User: What surface does this antibody Fv cover on its target, the acyl carrier protein from Ignavibacteriota?

Target: MSEQKYSDLIRNFIVDNFLFGDDSQLKNDTPLFEKGIIDSTGVLELVSFIEENYKITILDDELVQDNFSSISSIEKFLQNKLNNKNS

Starting Fv: VH: EVQLVQSGAEVKKPGSSVKVSCKASGGEFSHYAVSWVRQAPGQGLEWMGGIDLFIDTTNYAQKFQGRVTITADESTSTAYMELSSLRSEDTAVYYCARYFLFDDDPPYSSASWGQGTLVTVSS VL: NFMLTQPHSVSESPGKTVTISCTRSSGSFKNLLVYWYQQRPGSAPTTVIYRNDKRPSGVPDRFSGSIDSSSNSASLTISGLKTEDEADYYCQSLDLSIFYVVFGGGTKLTVL

The two are predicted to dock like this:
């Protein structure tokens, strides 16, 4: 697996679906909700994308703002989730 | 099951403020938005404002901008609406309504309504 | 910045079908979600349609919602009318991107 696979897939999804192909101002720590990049409808789309591409189920208590507030937050959540999948 | 329970009726003087609470049960609190709606006697439903509990965004109808403050406390699963500078025309039943944010086809879902809180503003 | 217009009243006989319209004063219903509420006298509103065309558990399938983009309107259709359907009905739009709500003026349904 590429060391940047999470970042590449998540970044591309956000750029394509919420930024109309313009990634010029998107950093890994960009606050997605505060900047208005993703709203509640966008969260549902992002969650569906993650579940499908990483073959996981995001639990209700995991679906919280802190897990999805930036690309860095999403990457940290995914790393923890995928590590715990083997538990 | 899913219920919204509001605080009791209040009688207020003009110029004062009122704060109505709406305690939610059922479901994950941060997965909803809460809307505040009032209904004056014999009148229709009037949106005052609301809060999206997931992204922490509030918005208000222009008519109430500057007089209404909507907040929430996740630890008690309670939303609040405070209306200031009360006038006699603010006499109404105040409702909270809750909307599920993440619905393509949830196991349950609809806007749930609180029972209403009568606020009477009289001198 | 728009209004939702409903007829003030509609009436129809038991067993028949009624359609209550909800028309946006400007723009389309694209990117908006439509809800329909029933309110009987002295009671809180209850939801009969959420997210354009979905029914909450316990709402009969004779209630249906639709969006007609060609006429920029939403509709609540009640078939097989019963006297218990006599109530006020409100449409509501929801813009989730900013969480903003607009209510229609309400329609009094009389079942004769």
């Amino acid at each position: 697996m590429s060391e940047q696979k999470y970042s590449d897939l998540i970044r591309n999804f956000i750029v394509d679906n919420f930024l109309f192909g313009d990634d010029s101002q998107l950093k890994n720590d960009t606050p997605l909700f505060e900047k208005g990049i993703i709203d509640s409808t966008g969260v549902l789309e992002l969650v569906s994308f993650i579940e499908e591409n990483y073959k996981i189920t995001i639990l209700d208590d995991e679906l919280v703002q802190d897990n999805f507030s930036s690309i860095s937050s999403i990457e940290k959540f995914l790393q923890n989730k995928l590590n715990n999948k083997n538990s | 099951e899913v219920q919204l329970v509001q605080s009791g009726a209040e009688v207020k003087k003009p110029g004062s403020s009122v704060k109505v609470s709406c305690k939610a049960s059922g479901g994950e609190f941060s997965h909803y938005a809460v809307s505040w709606v009032r209904q004056a006697p014999g009148q229709g439903l009037e949106w005052m404002g609301g809060i999206d509990l997931f992204i922490d965004t509030t918005n208000y109808a222009q008519k109430f901008q500057g007089r209404v403050t909507i907040t929430a406390d996740e630890s008690t699963s309670t939303a609040y609406m405070e209306l200031s500078s009360l006038r006699s025309e603010d006499t109404a039943v105040y409702y909270c309504a809750r909307y599920f944010l993440f619905d393509d086809d949830p196991p349950y879902s609809s806007a749930s309504w609180g029972q209403g809180t009568l606020v009477t503003v009289s001198s | 910045n728009f209004m939702l217009t409903q007829p003030h009243s509609v009436s129809e006989s038991p067993g028949k079908t009624v359609t209550i319209s909800c028309t946006r004063s400007s723009g389309s219903f694209k990117n908006l979600l439509v809800y329909w509420y029933q309110q009987r006298p002295g009671s809180a509103p209850t939801t009969v349609i959420y997210r354009n065309d979905k029914r909450p558990s316990g709402v009969p399938d004779r209630f249906s919602g639709s969006i007609d983009s060609s006429s920029n309107s939403a509709s609540l259709t009640i078939s097989g009318l019963k006297t218990e359907d006599e109530a006020d009905y409100y449409c509501q739009s929801l813009d989730l991107s900013i969480f903003y709500v607009v209510f229609g003026g309400g329609t009094k349904l009389t079942v004769l």

Advisor: It covers a largely hydrophobic helical face and an adjoining loop, bordered by acidic residues. All structures and binding effects here are predictions, not measurements, and may be mistaken. H: and L: mark the heavy and light chains, target residues have no prefix, and numbering is sequential along each chain.

User: What does H:D56N do in CDR-H2?

Advisor: The modelled interaction stays about the same. Aspartate and asparagine both only graze Gln65, so charge seems to matter little here. The parent sequence, meaning the best so far, is unchanged.

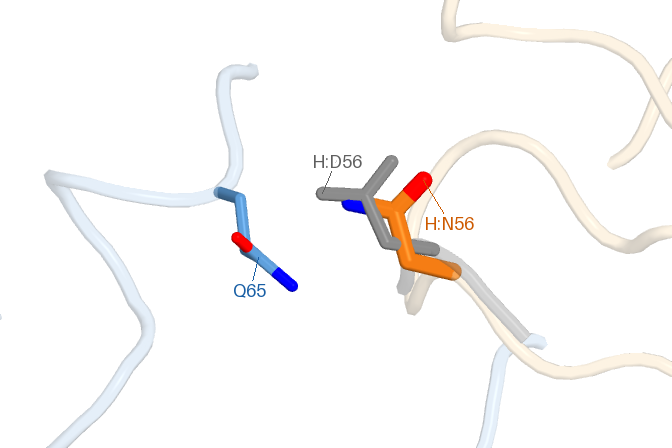
H:D56N beside Gln65, with the old side chain gray, the new one orange and the target blue. Here and below, any dashes link polar atoms that lie close in one sampled model; a bond that most other predictions lack is treated as absent in the text.

User: What about H:H31R, H:F54S and H:L101Y together?

Advisor: This candidate is a poorer predicted binder and is dropped. In the parent sequence, H:His31 rests against Asp60 and Leu63 and hydrogen-bonds to their backbones, while H:Leu101 meets Ser40. H:Phe54 nestles among Phe33, Val43, Leu63, Val64 and Gln65. The candidate cannot be placed reliably. Serine probably leaves that hydrophobic patch unfilled, though any of the substitutions could contribute.

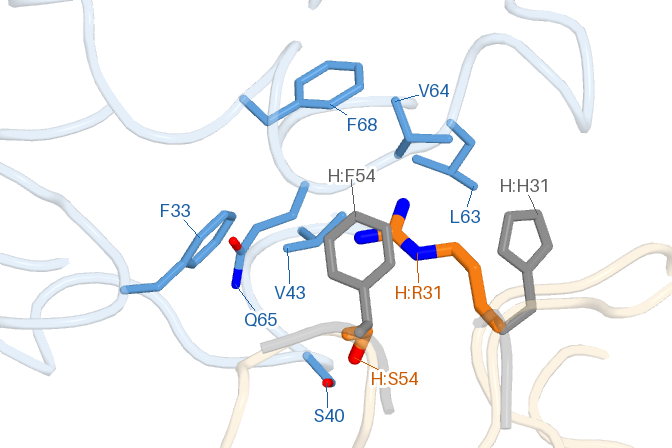
H:F54S and H:H31R laid onto the parent's pose, near Phe33, Val43, Leu63 and Gln65.

User: And H:E28I, in CDR-H1?

Advisor: The modelled interaction gets stronger, and this becomes the parent sequence. Glutamate hardly reaches Asp60, whereas isoleucine settles against it. Removing a negative charge beside an acidic residue plausibly helps, along with the closer fit.

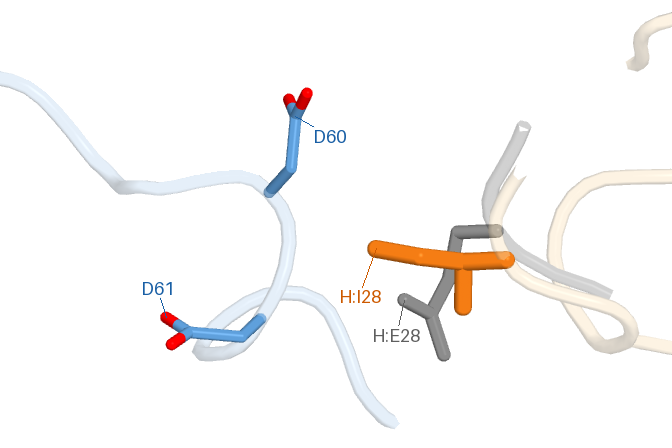
H:E28I with Asp60 and Asp61.

User: How do H:L101N and H:F102L fare in CDR-H3?

Advisor: They come out far behind in the prediction and are not kept. H:Leu101 only brushes Ser40 in this parent, but H:Phe102 lies across Val43, Leu44 and Leu63. The new contacts are uncertain. Leucine may cover that nonpolar surface less fully than a ring, while asparagine adds polarity next door.

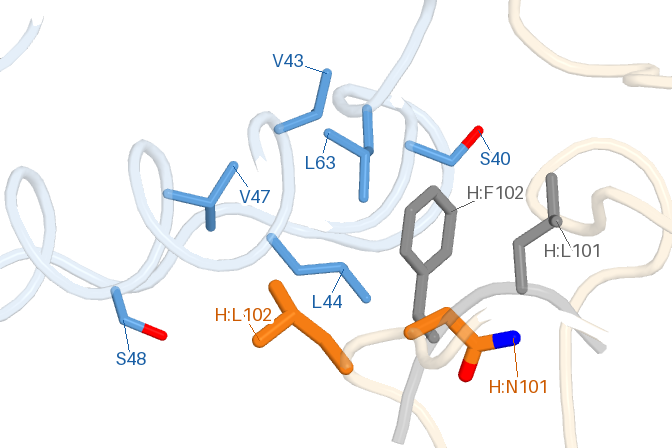
H:F102L and H:L101N with Ser40, Val43, Leu44 and Leu63.

User: Suppose H:F102L comes with H:D56T and H:L101V instead?

Advisor: That is also a much poorer predicted binder, so the parent sequence stays. No dependable binding geometry emerges. H:Asp56 and H:Leu101 make only glancing contacts beforehand, which casts suspicion on losing the H:Phe102 ring, although that change is not isolated.

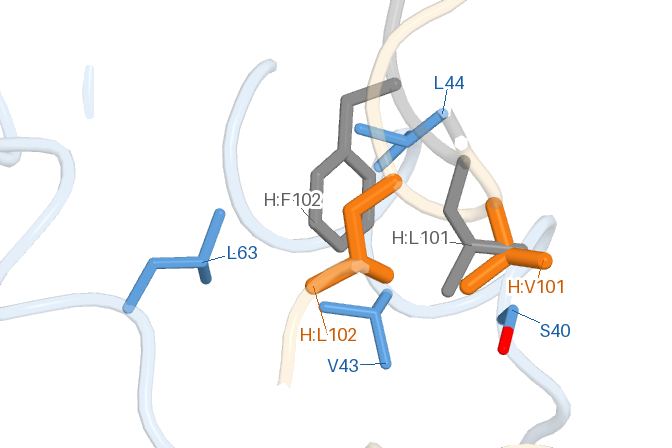
H:F102L and H:L101V with Ser40, Val43, Leu44 and Leu63.

User: What happens with H:D52Q and H:I55A in CDR-H2?

Advisor: The modelled interaction gets much weaker, and both are discarded. H:Asp52 hydrogen-bonds to Ser40, and H:Ile55 leans on Phe33 and Asp39. Where their replacements sit is unclear, but alanine offers little packing surface, and the longer glutamine may fit poorly beside Ser40.

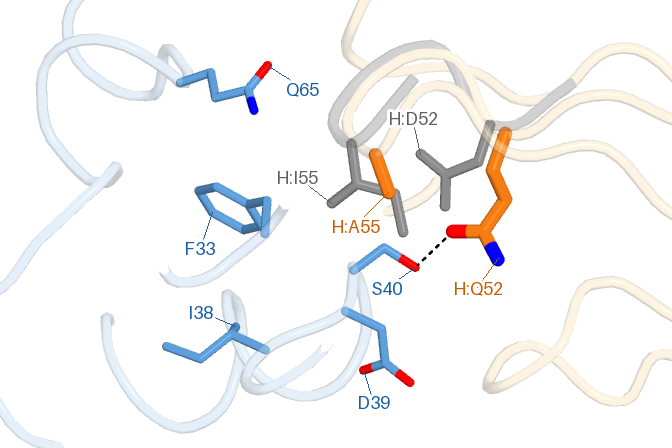
H:I55A and H:D52Q with Phe33, Asp39 and Ser40.

User: And H:D104R with H:D105R, in CDR-H3?

Advisor: This candidate comes out ahead in the prediction and becomes the parent sequence. Neither aspartate has a lasting target contact. H:Arg104 now forms salt bridges with Glu51 and Asp60 and lies along Leu44 and Val47, while H:Arg105 pairs with Glu51. Both hydrogen-bond to the Ile58 backbone, and H:Phe102 gains contact with Ser40. Long, positive side chains appear to suit this acidic border, though their separate shares are unknown.

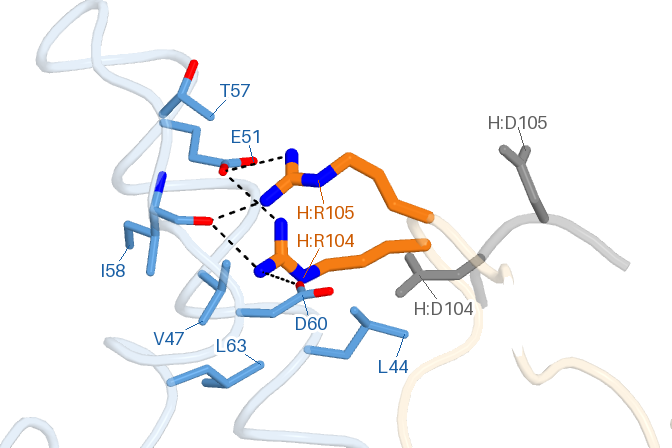
H:D104R and H:D105R with Leu44, Val47, Glu51, Ile58 and Asp60.

User: What does H:L101N do alongside H:F102R?

Advisor: The pair makes a far poorer predicted binder and is set aside. H:Leu101 skims Ser40, while H:Phe102 covers Ser40, Val43 and Leu63. The candidate has no trustworthy placement, but putting a charge on that mostly hydrophobic patch is probably costly, even on an acidic target.

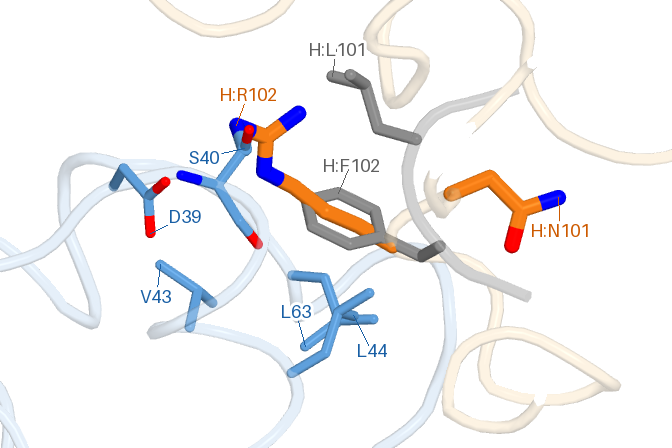
H:F102R and H:L101N with Ser40, Val43, Leu44 and Leu63.

User: How about H:I28Y and H:H31M?

Advisor: The modelled interaction gets much weaker, leaving the parent sequence in place. Both original residues touch Asp60, and H:His31 also hydrogen-bonds to the Asp60 and Leu63 backbones. The new arrangement is unresolved. Methionine's side chain cannot donate such bonds, and tyrosine may be too bulky.

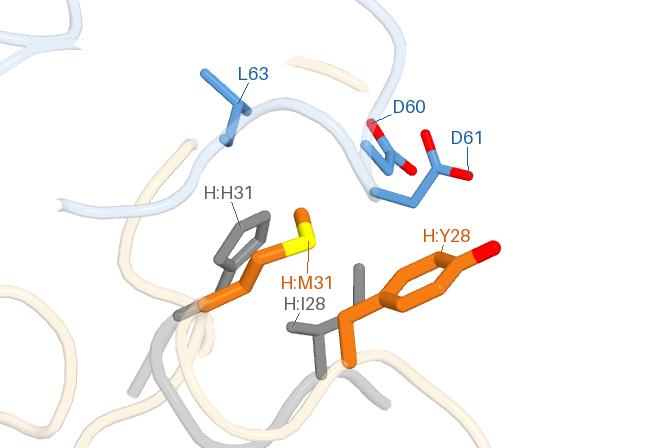
H:H31M and H:I28Y with Asp60, Asp61 and Leu63.

User: What of H:H31D and H:F54Y, plus L:L96I in CDR-L3?

Advisor: They fall far behind in the prediction and are dropped. L:Leu96 only grazes Thr41, so the heavy chain changes seem likelier causes, though no reliable structure confirms this. Aspartate would bring negative charge toward Asp60, and tyrosine would add a hydroxyl to the hydrophobic site around H:Phe54.

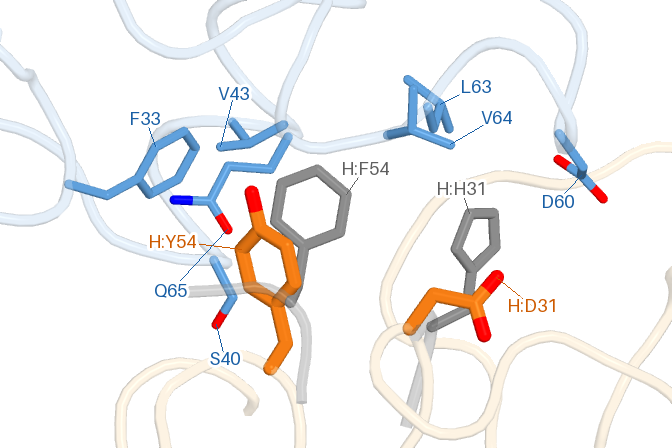
H:F54Y and H:H31D with Phe33, Val43, Asp60 and Leu63.

User: And H:H31Y, H:D56Y and H:R104G?

Advisor: This is a much poorer predicted binder, and nothing carries forward. Its placement is uncertain, but glycine cannot keep the H:Arg104 salt bridges to Glu51 and Asp60. Tyrosines may also disrupt the backbone bonds of H:His31 or crowd Gln65, which H:Asp56 merely brushes.

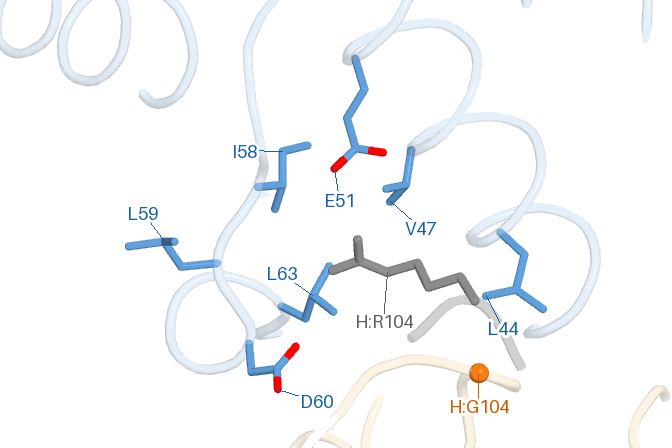
H:R104G with Leu44, Val47, Glu51, Ile58 and Asp60.

User: What follows from H:D52L, H:P106V and H:Y108D?

Advisor: The modelled interaction gets stronger, giving a new parent sequence. H:Leu52 presses against Ser40 where aspartate makes a hydrogen bond. The two CDR-H3 positions have no persistent target contact before or after.

Elsewhere, H:Ile55 gains packing with Ser40, H:Leu101 with Leu44 and H:Arg105 with Leu63. In exchange, H:His31 loses its bond to the Asp60 backbone, H:Phe102 leaves Ser40 and H:Arg104 leaves Leu44. This candidate alone cannot assign the credit.

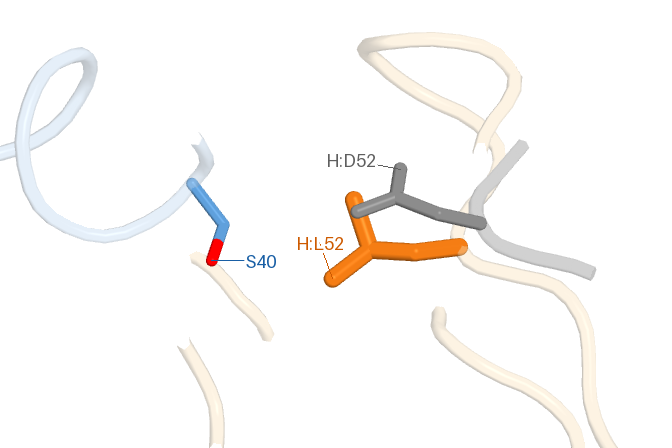
H:D52L beside Ser40.

User: What if H:L52D and H:D108Y restore those earlier residues?

Advisor: The candidate comes out behind in the prediction and is not adopted. The hydrogen bond to Ser40 returns, H:Phe102 regains Ser40 and H:Pro107 meets Leu44. However, the added packing by H:Ile55, H:Leu101 and H:Arg105 disappears, which may outweigh those gains. H:Tyr108 makes no steady contact.

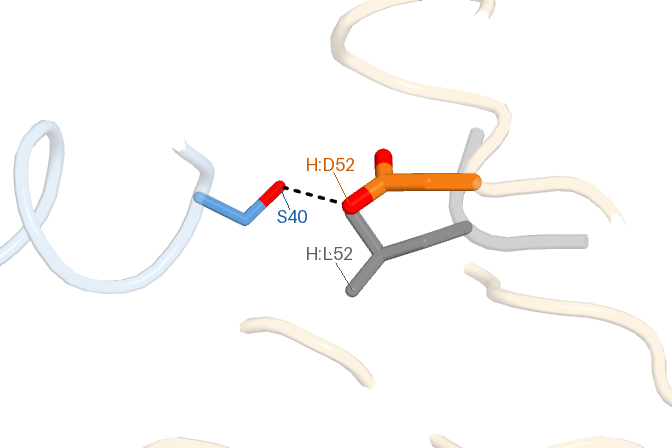
H:L52D beside Ser40.

User: How about H:F100P, H:V106P and H:D108Y?

Advisor: The modelled interaction gets far weaker, so the parent sequence holds. None of these positions steadily touches the target in either form, so their contacts do not explain it. Prolines may reshape CDR-H3. H:Arg104 regains Leu44, Glu51 and Ile58, but H:Phe54 loses its backbone hydrogen bond to Gln65, H:Ile55 leaves Ser40 and H:Leu101 leaves Leu44.

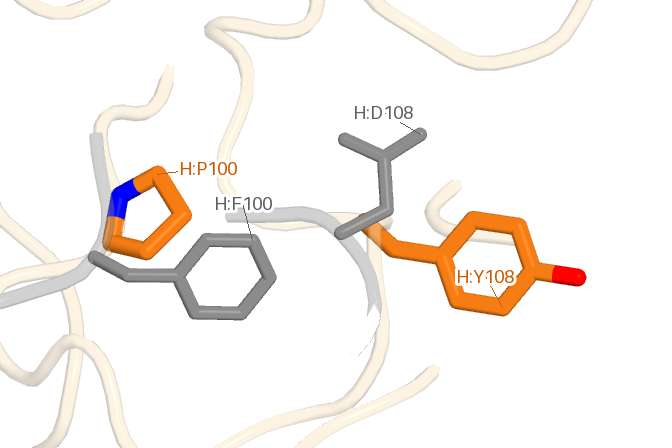
H:F100P and H:D108Y, with no target residue near enough to draw.

User: And H:L52D alone?

Advisor: It gives a poorer predicted binder, so leucine stays. Aspartate recovers its hydrogen bond to Ser40, but that serine loses its packing with H:Ile55 and its bond to the L:Leu96 backbone, and H:Leu101 parts from Leu44. This isolates the preference for leucine, which apparently supports the surrounding contacts better.

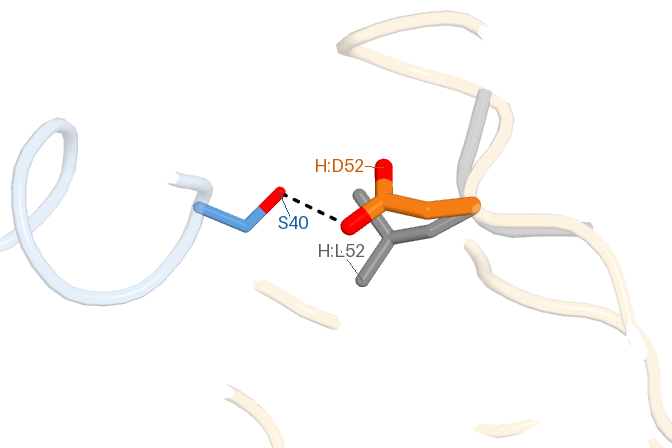
H:L52D as a single substitution, with Ser40.

User: Which candidate is best overall?

Advisor: The one carrying H:E28I, H:D52L, H:D104R, H:D105R, H:P106V and H:Y108D. It is a far better predicted binder than the start, with moderate confidence in its modelled interface.

Its sequence: VH: EVQLVQSGAEVKKPGSSVKVSCKASGGIFSHYAVSWVRQAPGQGLEWMGGILLFIDTTNYAQKFQGRVTITADESTSTAYMELSSLRSEDTAVYYCARYFLFDRRVPDSSASWGQGTLVTVSS VL: NFMLTQPHSVSESPGKTVTISCTRSSGSFKNLLVYWYQQRPGSAPTTVIYRNDKRPSGVPDRFSGSIDSSSNSASLTISGLKTEDEADYYCQSLDLSIFYVVFGGGTKLTVL

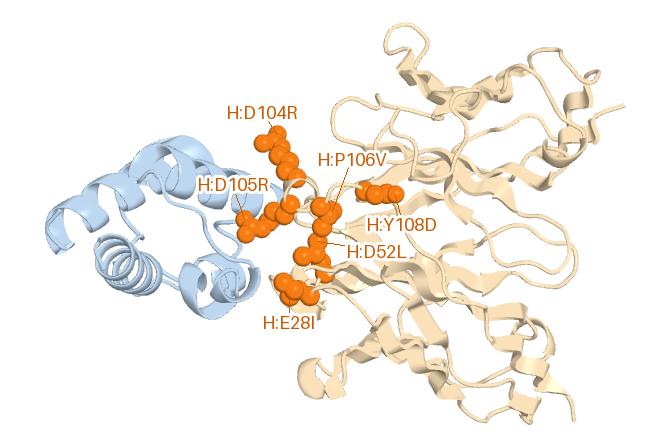
The final complex, with the target pale blue, the binder pale orange and the substituted side chains as orange spheres.

User: What does this target want from a binder?

Advisor: The predictions favor a hydrophobic center, with H:Phe54 against Phe33, Val43 and the Leu63 loop, and H:Phe102 over Val43, Leu44 and Leu63. Aliphatic H:Leu52, H:Ile55 and H:Leu101 surround Ser40, with L:Leu96 on Thr41.

At the acidic border, they favor nonpolar H:Ile28 beside Asp60, H:His31 bonding to the Leu63 backbone, and the CDR-H3 arginine pair. Of that pair, H:Arg105 holds Glu51 and Asp60 in the final model.

They disfavor glutamate in place of H:Ile28 and aspartate in place of H:Leu52. Replacing either central phenylalanine or H:His31, shrinking H:Ile55, or exchanging H:Phe100 for proline also looks unfavorable, although that evidence comes only from combined substitutions.